# Changing a small binder for a Photobacterium RHS repeat protein

The starting design was an 89-residue helical minibinder with no reliably modelled position on its target, an RHS repeat domain-containing protein from Photobacterium (possibly a single domain of it). All structures and binding effects here came from computation, not experiment.

Target sequence: MTHQYSYTPFGEIAQWDNAGIPVSYAYDANGQIQNMTTPQGSYSFNWNANGILTRQQTPDGLVLTNQYDALNRLTSRRYNQGAFSKDWQYAYSLSGLLEGITQDGVNQTFAYDASQPASQPASQRLA

Starting binder: MSREEILQEVMERLIEIFEENIDKLSPEELLEKLVEVWDEFTEELIRRASEGDDPSPRRAMAQDQIEIFVFIHILIRRLEERIEEEEEE

The predicted pose of the binder on its target:
């Protein structure tokens, strides 16, 4: 399978080669994406008062919801479609480091030592 | 590394996982693996959004979340279509 991409001036994928899918965007009054229309149908998006994405919905009824704390950090992500559901919870240290992810009740914690992992992996692709 | 370069690398990694697992996993199982890639970037996106008073990183982060979500959904639809085609034979 061969994959190629082009990007709009705004950094969105304009075309994906395995389908050549035409994509158009509608924006709310604040310039935030409200709808994205593909041949599969329309995806819709909701935003909170701070301009942060809270809900995404596919044309076939898959719903992603995001929750944020008072510091605008992602604390919950949930996917729902019919009876299918997946849930992620995110916990942060007082210093702002991600300390834990809980996926469907299974918790994974991250520990940081005194040296702090300057190159540590959650962002390693970016270095 | 620019935002566009980061997003491109995320998309390439999603494709790699898709191609490695298209014959092995159900759409639900593939969704879980693709979301794990998304989780790896969530920490970095949050970190970039919190490092300054500039609202541009928060808007760019939200656009990246949308593009990743839609791309994951497109990959899942591709696998579902492949399964349907194989079942028709």

Each step applied several changes to the working design, the best binder up to that point, and was judged against it. Changed residues always belong to the binder.

## Step 1

Changing Leu31 to Tyr, Thr42 to Ile and Arg59 to Lys was predicted to leave binding about the same. The binder's placement remained uncertain, so no contacts could be interpreted, and the starting design stayed.

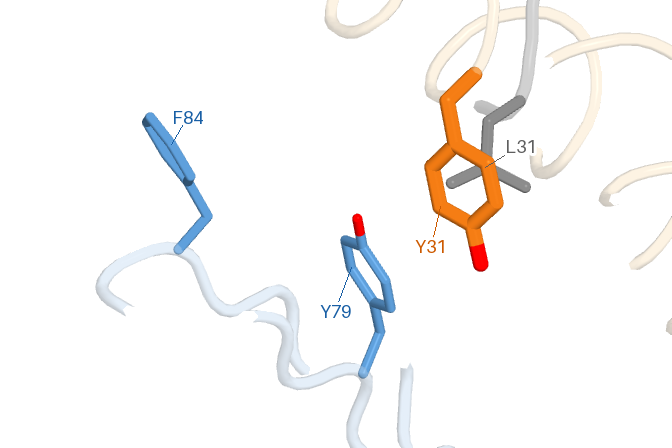
Leu31 to Tyr near target Tyr79 and Phe84, with the old side chain gray, the new one orange and target residues blue. The close-ups each come from a single predicted structure, whose polar contacts are dashed; only those that persist from model to model count as bonds in the text.

## Step 2

Asp39 to Glu and Ser50 to Gln, both in helix 2, were predicted to boost binding greatly. The binder now had a defined position. Glu39 formed a salt bridge with target Arg77, hydrogen-bonded to target Tyr79 and Tyr90, and lay against target Trp88. Gln50 rested on target Leu97 and Leu98, hydrogen-bonding to the latter's backbone.

Both new side chains are longer and plausibly reached partners the old ones could not, though neither was tested alone. This became the working design.

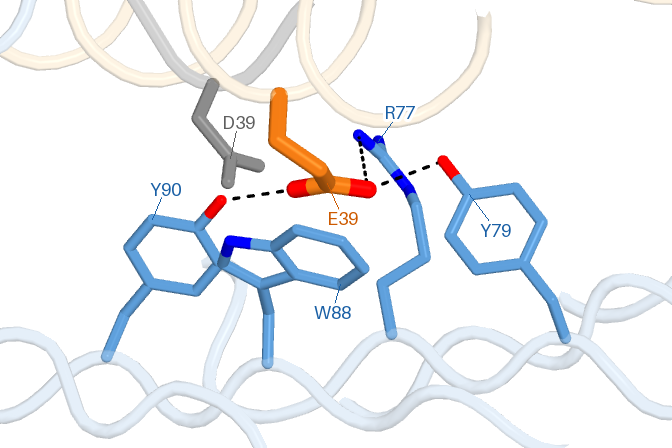
Asp39 to Glu beside target Arg77, Tyr79, Trp88 and Tyr90.

## Step 3

With Glu39 to Leu, Glu51 to Phe and Leu75 to Tyr, the binder was predicted to bind far worse. Leu39 still touched target Arg77 and Trp88 but could form neither the salt bridge nor the hydrogen bonds, a likely cost. Phe51 traded target Ser119 for Leu97, Tyr75 lost target Trp16, and the binder shifted. The changes were discarded.

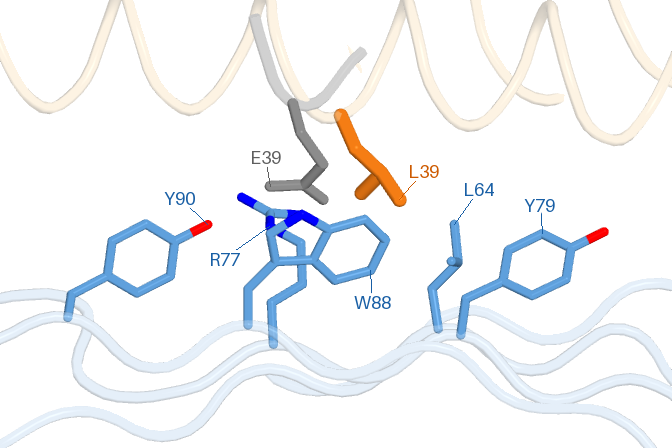
Glu39 to Leu among target Leu64, Arg77, Tyr79, Trp88 and Tyr90.

## Step 4

Leu31 to Phe, Ile46 to Trp and Ile74 to Met were predicted to diminish binding sharply. Ile46 had nestled against target Tyr90, Tyr92 and Leu98, whereas Trp46 found no lasting partner, perhaps being too bulky. Phe31 exchanged target Phe84 for Tyr79, and Met74 moved from target Ile13 to Trp16. The binder shifted, pulling its Val35 and Glu36 off target Trp88. Nothing was kept.

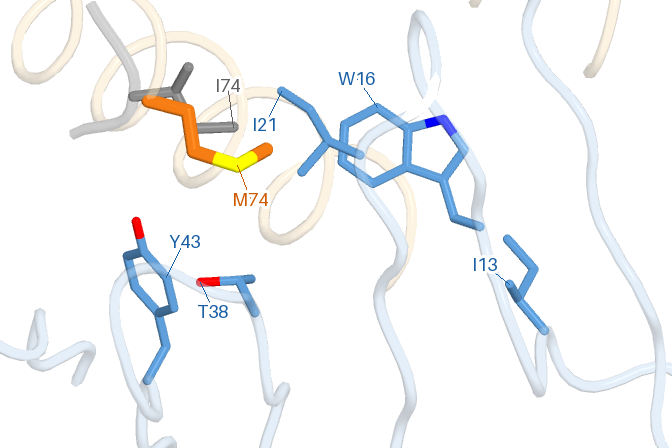
Ile74 to Met near target Ile13, Trp16 and Tyr43.

## Step 5

Glu51 to Tyr, Glu67 to Phe and Ile74 to Val made little predicted difference to binding. Tyr51 moved from target Ser119 to Ala118, hydrogen-bonding to its backbone. Phe67 kept target Pro9 and swapped Phe10 for Glu12 and Ile13, while Val74 left Ile13 for Trp16. These exchanges looked roughly even, and the working design stood.

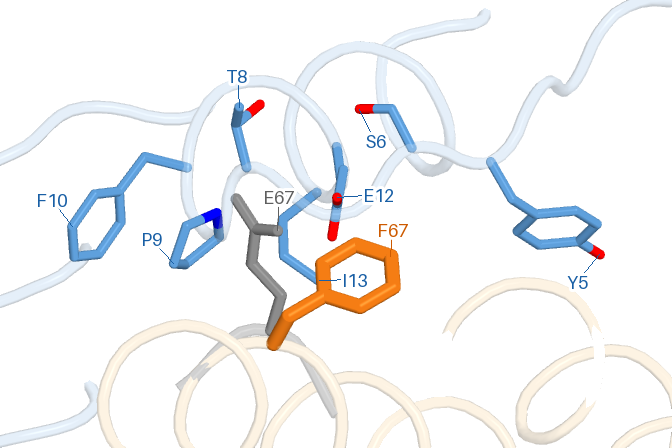
Glu67 to Phe beside target Pro9, Phe10, Glu12 and Ile13.

## Step 6

After Glu32 to Lys, Glu40 to Asp and Phe71 to Met, predicted binding was essentially unchanged. Lys32 still lay against target Lys86 but gave up the salt bridge, suggesting that this charge pair was dispensable. Asp40 lost a glancing contact with target Arg125, Met71 settled more firmly on target Trp16, and the binder moved. None was adopted.

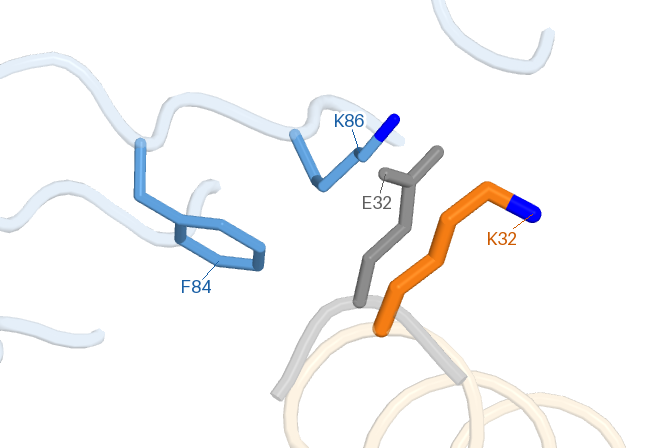
Glu32 to Lys next to target Phe84 and Lys86.

## Step 7

A variant with Glu28 to Trp, Glu39 to Phe and Phe69 to Thr was predicted to bind much worse. It could no longer be placed reliably and was dropped. Glu28 had touched target Phe84, Glu39 had held its polar network, and Phe69 had covered target Gln56, Thr58, Leu62 and Leu64. Removing both that charge and that broad ring probably undermined helices 2 and 3 together.

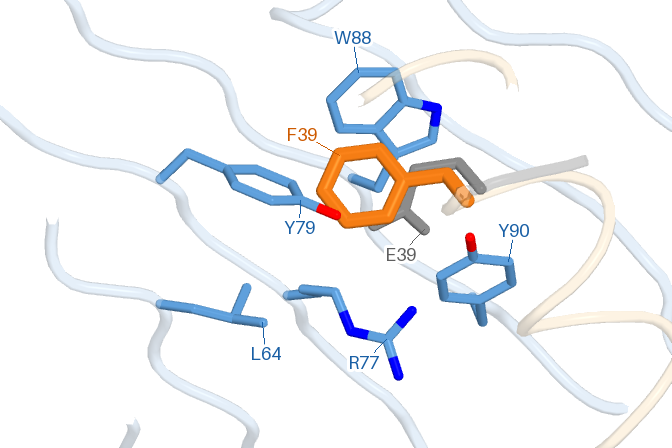
Glu39 to Phe, overlaid on the working design's pose, with target Arg77, Tyr79, Trp88 and Tyr90.

## Step 8

Leu7 to Val, Ile15 to Tyr and Ala62 to Phe were predicted to neither boost nor diminish binding appreciably. In helix 1, Val7 lost target Pro9, and position 15 stayed off the interface. Phe62 added target Ile52 and Leu53 to alanine's contact with Trp47, but binder Gln65 lost Leu53, possibly offsetting the gain. The working design remained.

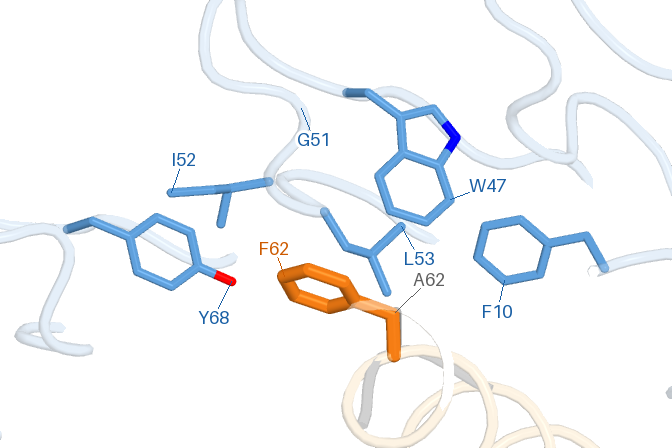
Ala62 to Phe by target Trp47, Ile52 and Leu53.

## Step 9

Glu32 to Phe with Glu67 to Asp was predicted to bind worse. Phe32 spread over target Phe84, Lys86 and Trp88 without the salt bridge, and Asp67 lost target Phe10 and only grazed Pro9. Binder Arg58 also lost a hydrogen bond to the backbone of target Asn50. Since step 6 had tolerated losing the salt bridge, the contacts offered no clear explanation. The pair was rejected.

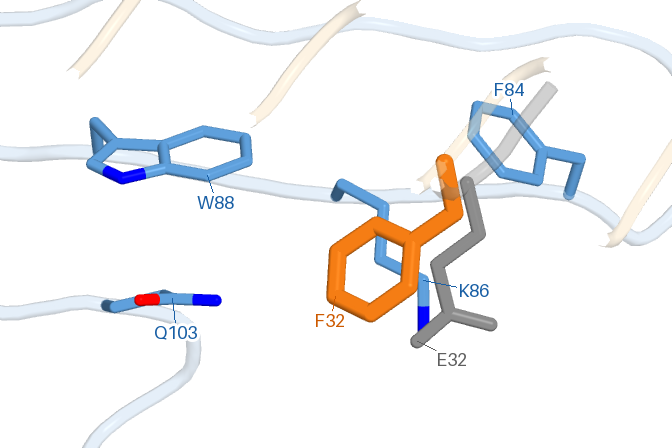
Glu32 to Phe near target Phe84, Lys86 and Trp88.

## Step 10

Together, Thr42 to Ile, Gln65 to Asp and Glu67 to Lys were predicted to boost binding. Gln65 had touched target Leu53 and hydrogen-bonded to Asn66; Asp65 instead hydrogen-bonded to target Gln56 and formed a salt bridge with Arg77. Ile42 still leaned on that arginine, though without threonine's hydrogen bond or its contact with target Tyr90. Lys67 left the interface.

Target Arg77 now met an acid from each of helices 2 and 3. That pairing plausibly helped, although no variant isolated it. All three changes entered the working design.

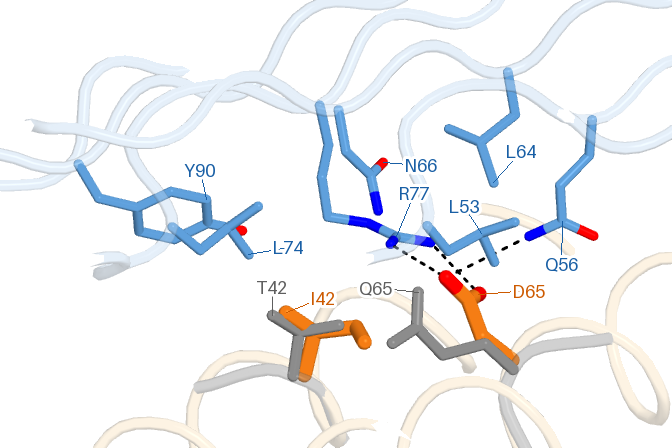
Gln65 to Asp and Thr42 to Ile around target Gln56, Asn66, Arg77 and Tyr90.

## Step 11

Glu32 to Val and Asp65 to Phe were predicted to diminish binding severely. Phe65 had no stable partner, forfeiting the bonds to target Gln56 and Arg77. Val32 touched target Phe84 and Lys86 without a salt bridge. Losing the acid at 65 was a likely cause, but a hydrophobic residue at 32 had also accompanied the decline in step 9. Both were discarded.

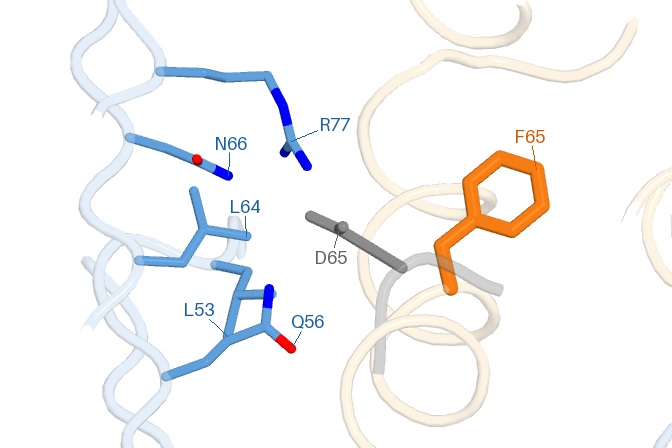
Asp65 to Phe near target Leu53, Gln56 and Arg77.

## Step 12

The variant carrying Leu31 to Met and Glu39 to Lys was predicted to bind far worse. Lys39 abandoned target Arg77, Tyr79 and Tyr90 for Gln103 and Gln108, keeping only Trp88, as might be expected if the arginine repelled it. Met31 traded target Leu62 for Tyr79, and the binder shifted. Neither change was kept.

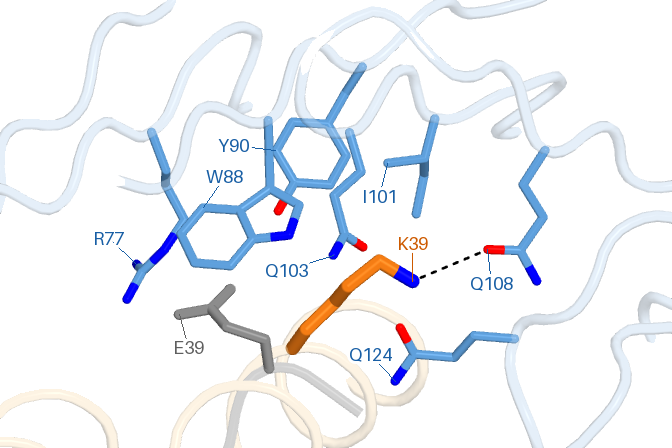
Glu39 to Lys among target Arg77, Trp88, Gln103 and Gln108.

## Step 13

Predicted binding fell steeply with Glu39 to Lys, Ala62 to Asp and Phe69 to Met. Lys39 again left target Arg77 for Gln103. Met69 reached target Tyr43 and Phe45 but lost Leu62, Leu64 and Tyr79. Asp62 stayed on target Trp47 and Leu53, adding a hydrogen bond to the leucine's backbone. The charge reversal, shared with step 12, was the likeliest cause, and the variant was dropped.

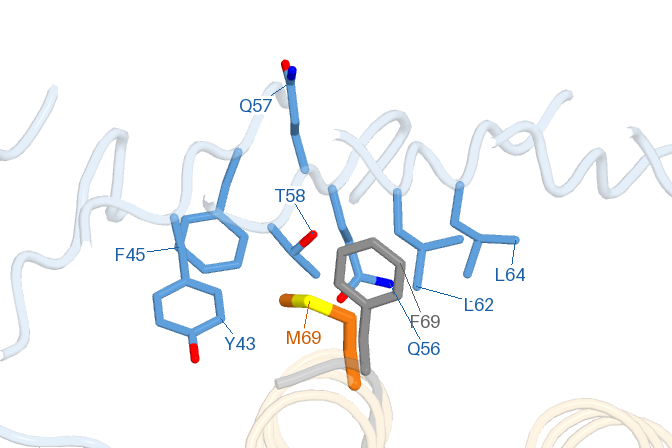
Phe69 to Met beside target Tyr43, Phe45, Gln56, Leu62 and Leu64.

## Step 14

Glu39 to Arg, Gln50 to Arg and Glu81 to Ala were predicted to diminish binding greatly. Arg39 merely brushed target Tyr90 and Leu126. Arg50 only skimmed target Gly96, losing glutamine's hydrogen bonds to the backbones of target Leu98 and Ala118. Ala81 gave up a faint contact with target Gln40. The binder shifted, probably because both polar anchors on helix 2 were gone. The working design stayed.

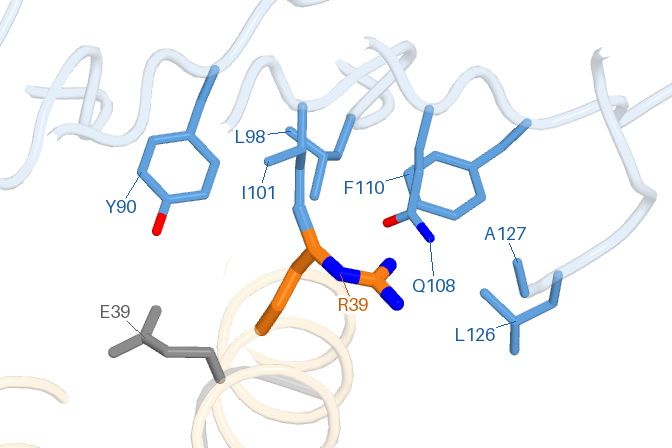
Glu39 to Arg near target Tyr90, Gln108 and Leu126.

## Step 15

With Val35 to Ile and Glu40 to Asp, the binder was predicted to bind about as well as before. Ile35 kept valine's contacts with target Tyr79 and Trp88 and added Phe84, so this aromatic patch seemed to accept either branched side chain. Position 40 had no regular partner before or after. Neither was adopted.

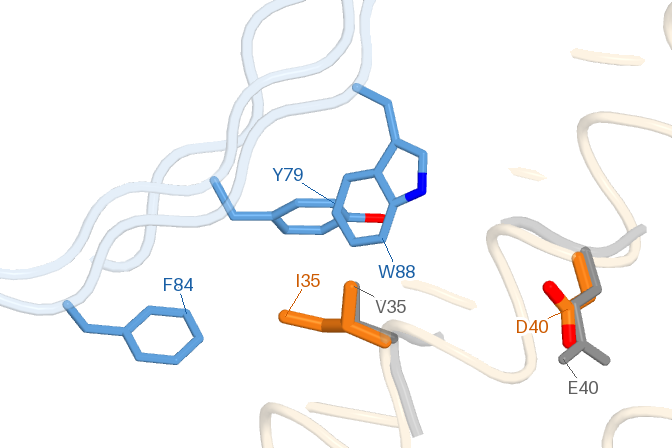
Val35 to Ile and Glu40 to Asp, with target Tyr79, Phe84 and Trp88.

## Step 16

Leu45 to Ile and Arg58 to Pro left predicted binding much as it was. Position 45 remained off the interface, while Pro58 kept target Ile52 and lost Asn72. The arginine's longer reach apparently mattered little. The working design was retained.

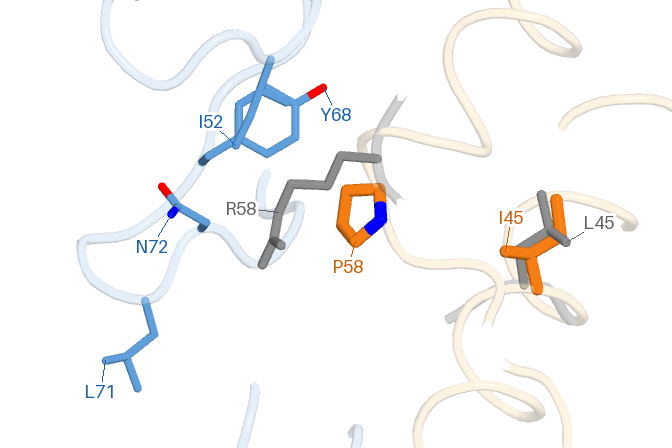
Arg58 to Pro and Leu45 to Ile, with target Ile52, Leu71 and Asn72.

## Step 17

Glu28 to Arg, Glu40 to Asp and Arg58 to Pro had no clear predicted effect on binding. Arg28 lay on target Phe84 as glutamate had, suggesting that charge was unimportant there, and Asp40 again had no partner. The binder shifted: Pro58 lost target Ile52 and Asn72, while binder Gln50 gained a hydrogen bond to target Tyr112. The changes were set aside.

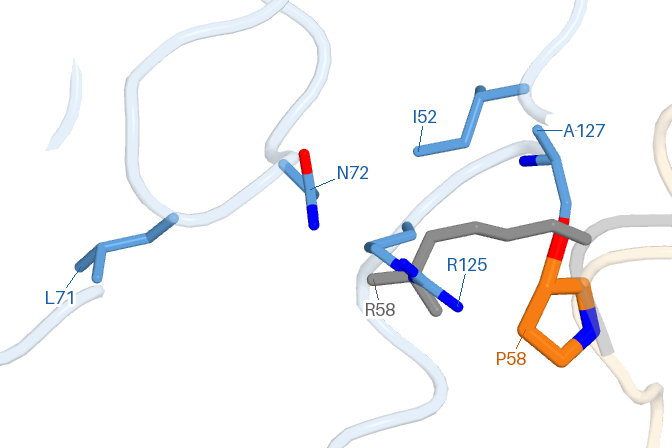
Arg58 to Pro near target Ile52, Leu71 and Asn72.

## Step 18

Predicted binding held roughly level with Glu36 to Gln, Ile42 to Leu and Arg47 to Lys. Gln36 exchanged a salt bridge with target Lys86 and contact with Trp88 for a hydrogen bond to Gln103. Leu42 still leaned on target Arg77, and Lys47 settled against target Leu98 and Phe110, which arginine had only grazed. These seemed even trades, and none was kept.

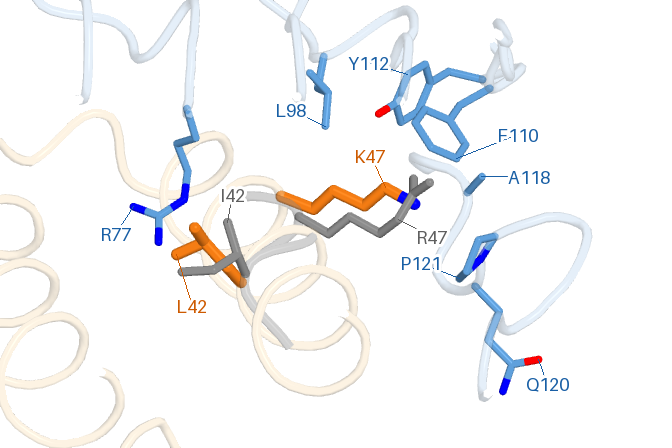
Arg47 to Lys and Ile42 to Leu, with target Arg77, Leu98 and Phe110.

## Step 19

Glu36 to Arg, Ile42 to Val and Arg77 to Gln were predicted to leave binding nearly unaltered. Arg36 brought a positive charge close to target Lys86 but hydrogen-bonded to target Gln103, perhaps in compensation. Val42 stayed on target Arg77, and binder Gln77 preserved the contact with target Gln40. The working design was unchanged.

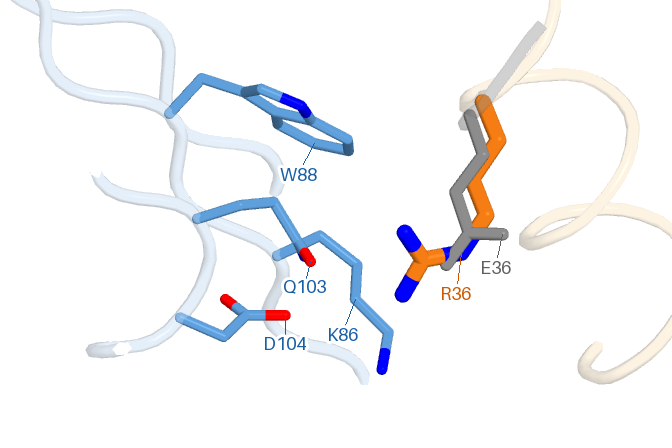
Glu36 to Arg beside target Lys86, Trp88 and Gln103.

## The resulting design

The best design came from step 10 and carried Asp39 to Glu, Thr42 to Ile, Ser50 to Gln, Gln65 to Asp and Glu67 to Lys. It was predicted to bind far better than the start, with helices 2 and 3 confidently placed across the target's strands.

Final binder: MSREEILQEVMERLIEIFEENIDKLSPEELLEKLVEVWEEFIEELIRRAQEGDDPSPRRAMAQDDIKIFVFIHILIRRLEERIEEEEEE

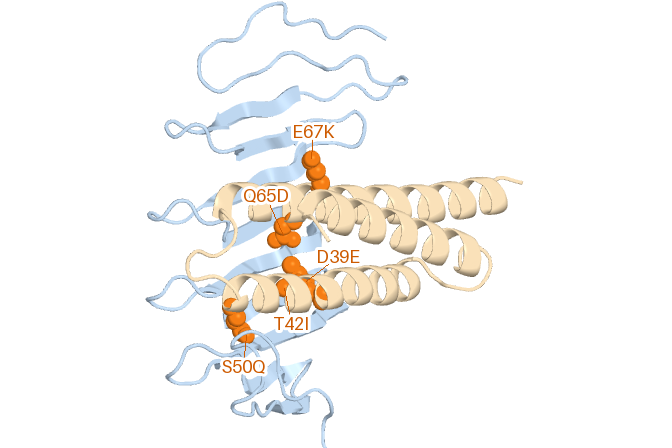
The final complex, with the target pale blue, the binder pale orange and side chains that differ from the start as orange spheres.

## What this target wants

The predictions favored acids around target Arg77: glutamate at binder position 39, long enough to also reach target Tyr79 and Tyr90, and aspartate at 65. Glutamine suited position 50, where it bonded to the backbone of target loops.

Hydrophobic residues framed these polar contacts. Binder Leu31 and Val35 met the aromatic patch of target Tyr79, Phe84 and Trp88, and Ile46 sat against target Tyr90, Tyr92 and Leu98. On helix 3, Ala62, Ile66 and Phe69 covered the surface from target Trp47 to Leu64, while His73 hydrogen-bonded to target Tyr43 and Asp60. Position 42 accepted isoleucine, leucine or valine, and the charges at 28, 36 and 58 appeared optional.

Because changes came in groups, individual effects remained inferences. The predictions argued most consistently against hydrophobic or positive residues at 39 and, more tentatively, against tryptophan at 46, arginine at 50, phenylalanine at 65, hydrophobic residues at 32, and replacing Leu31 or Phe69.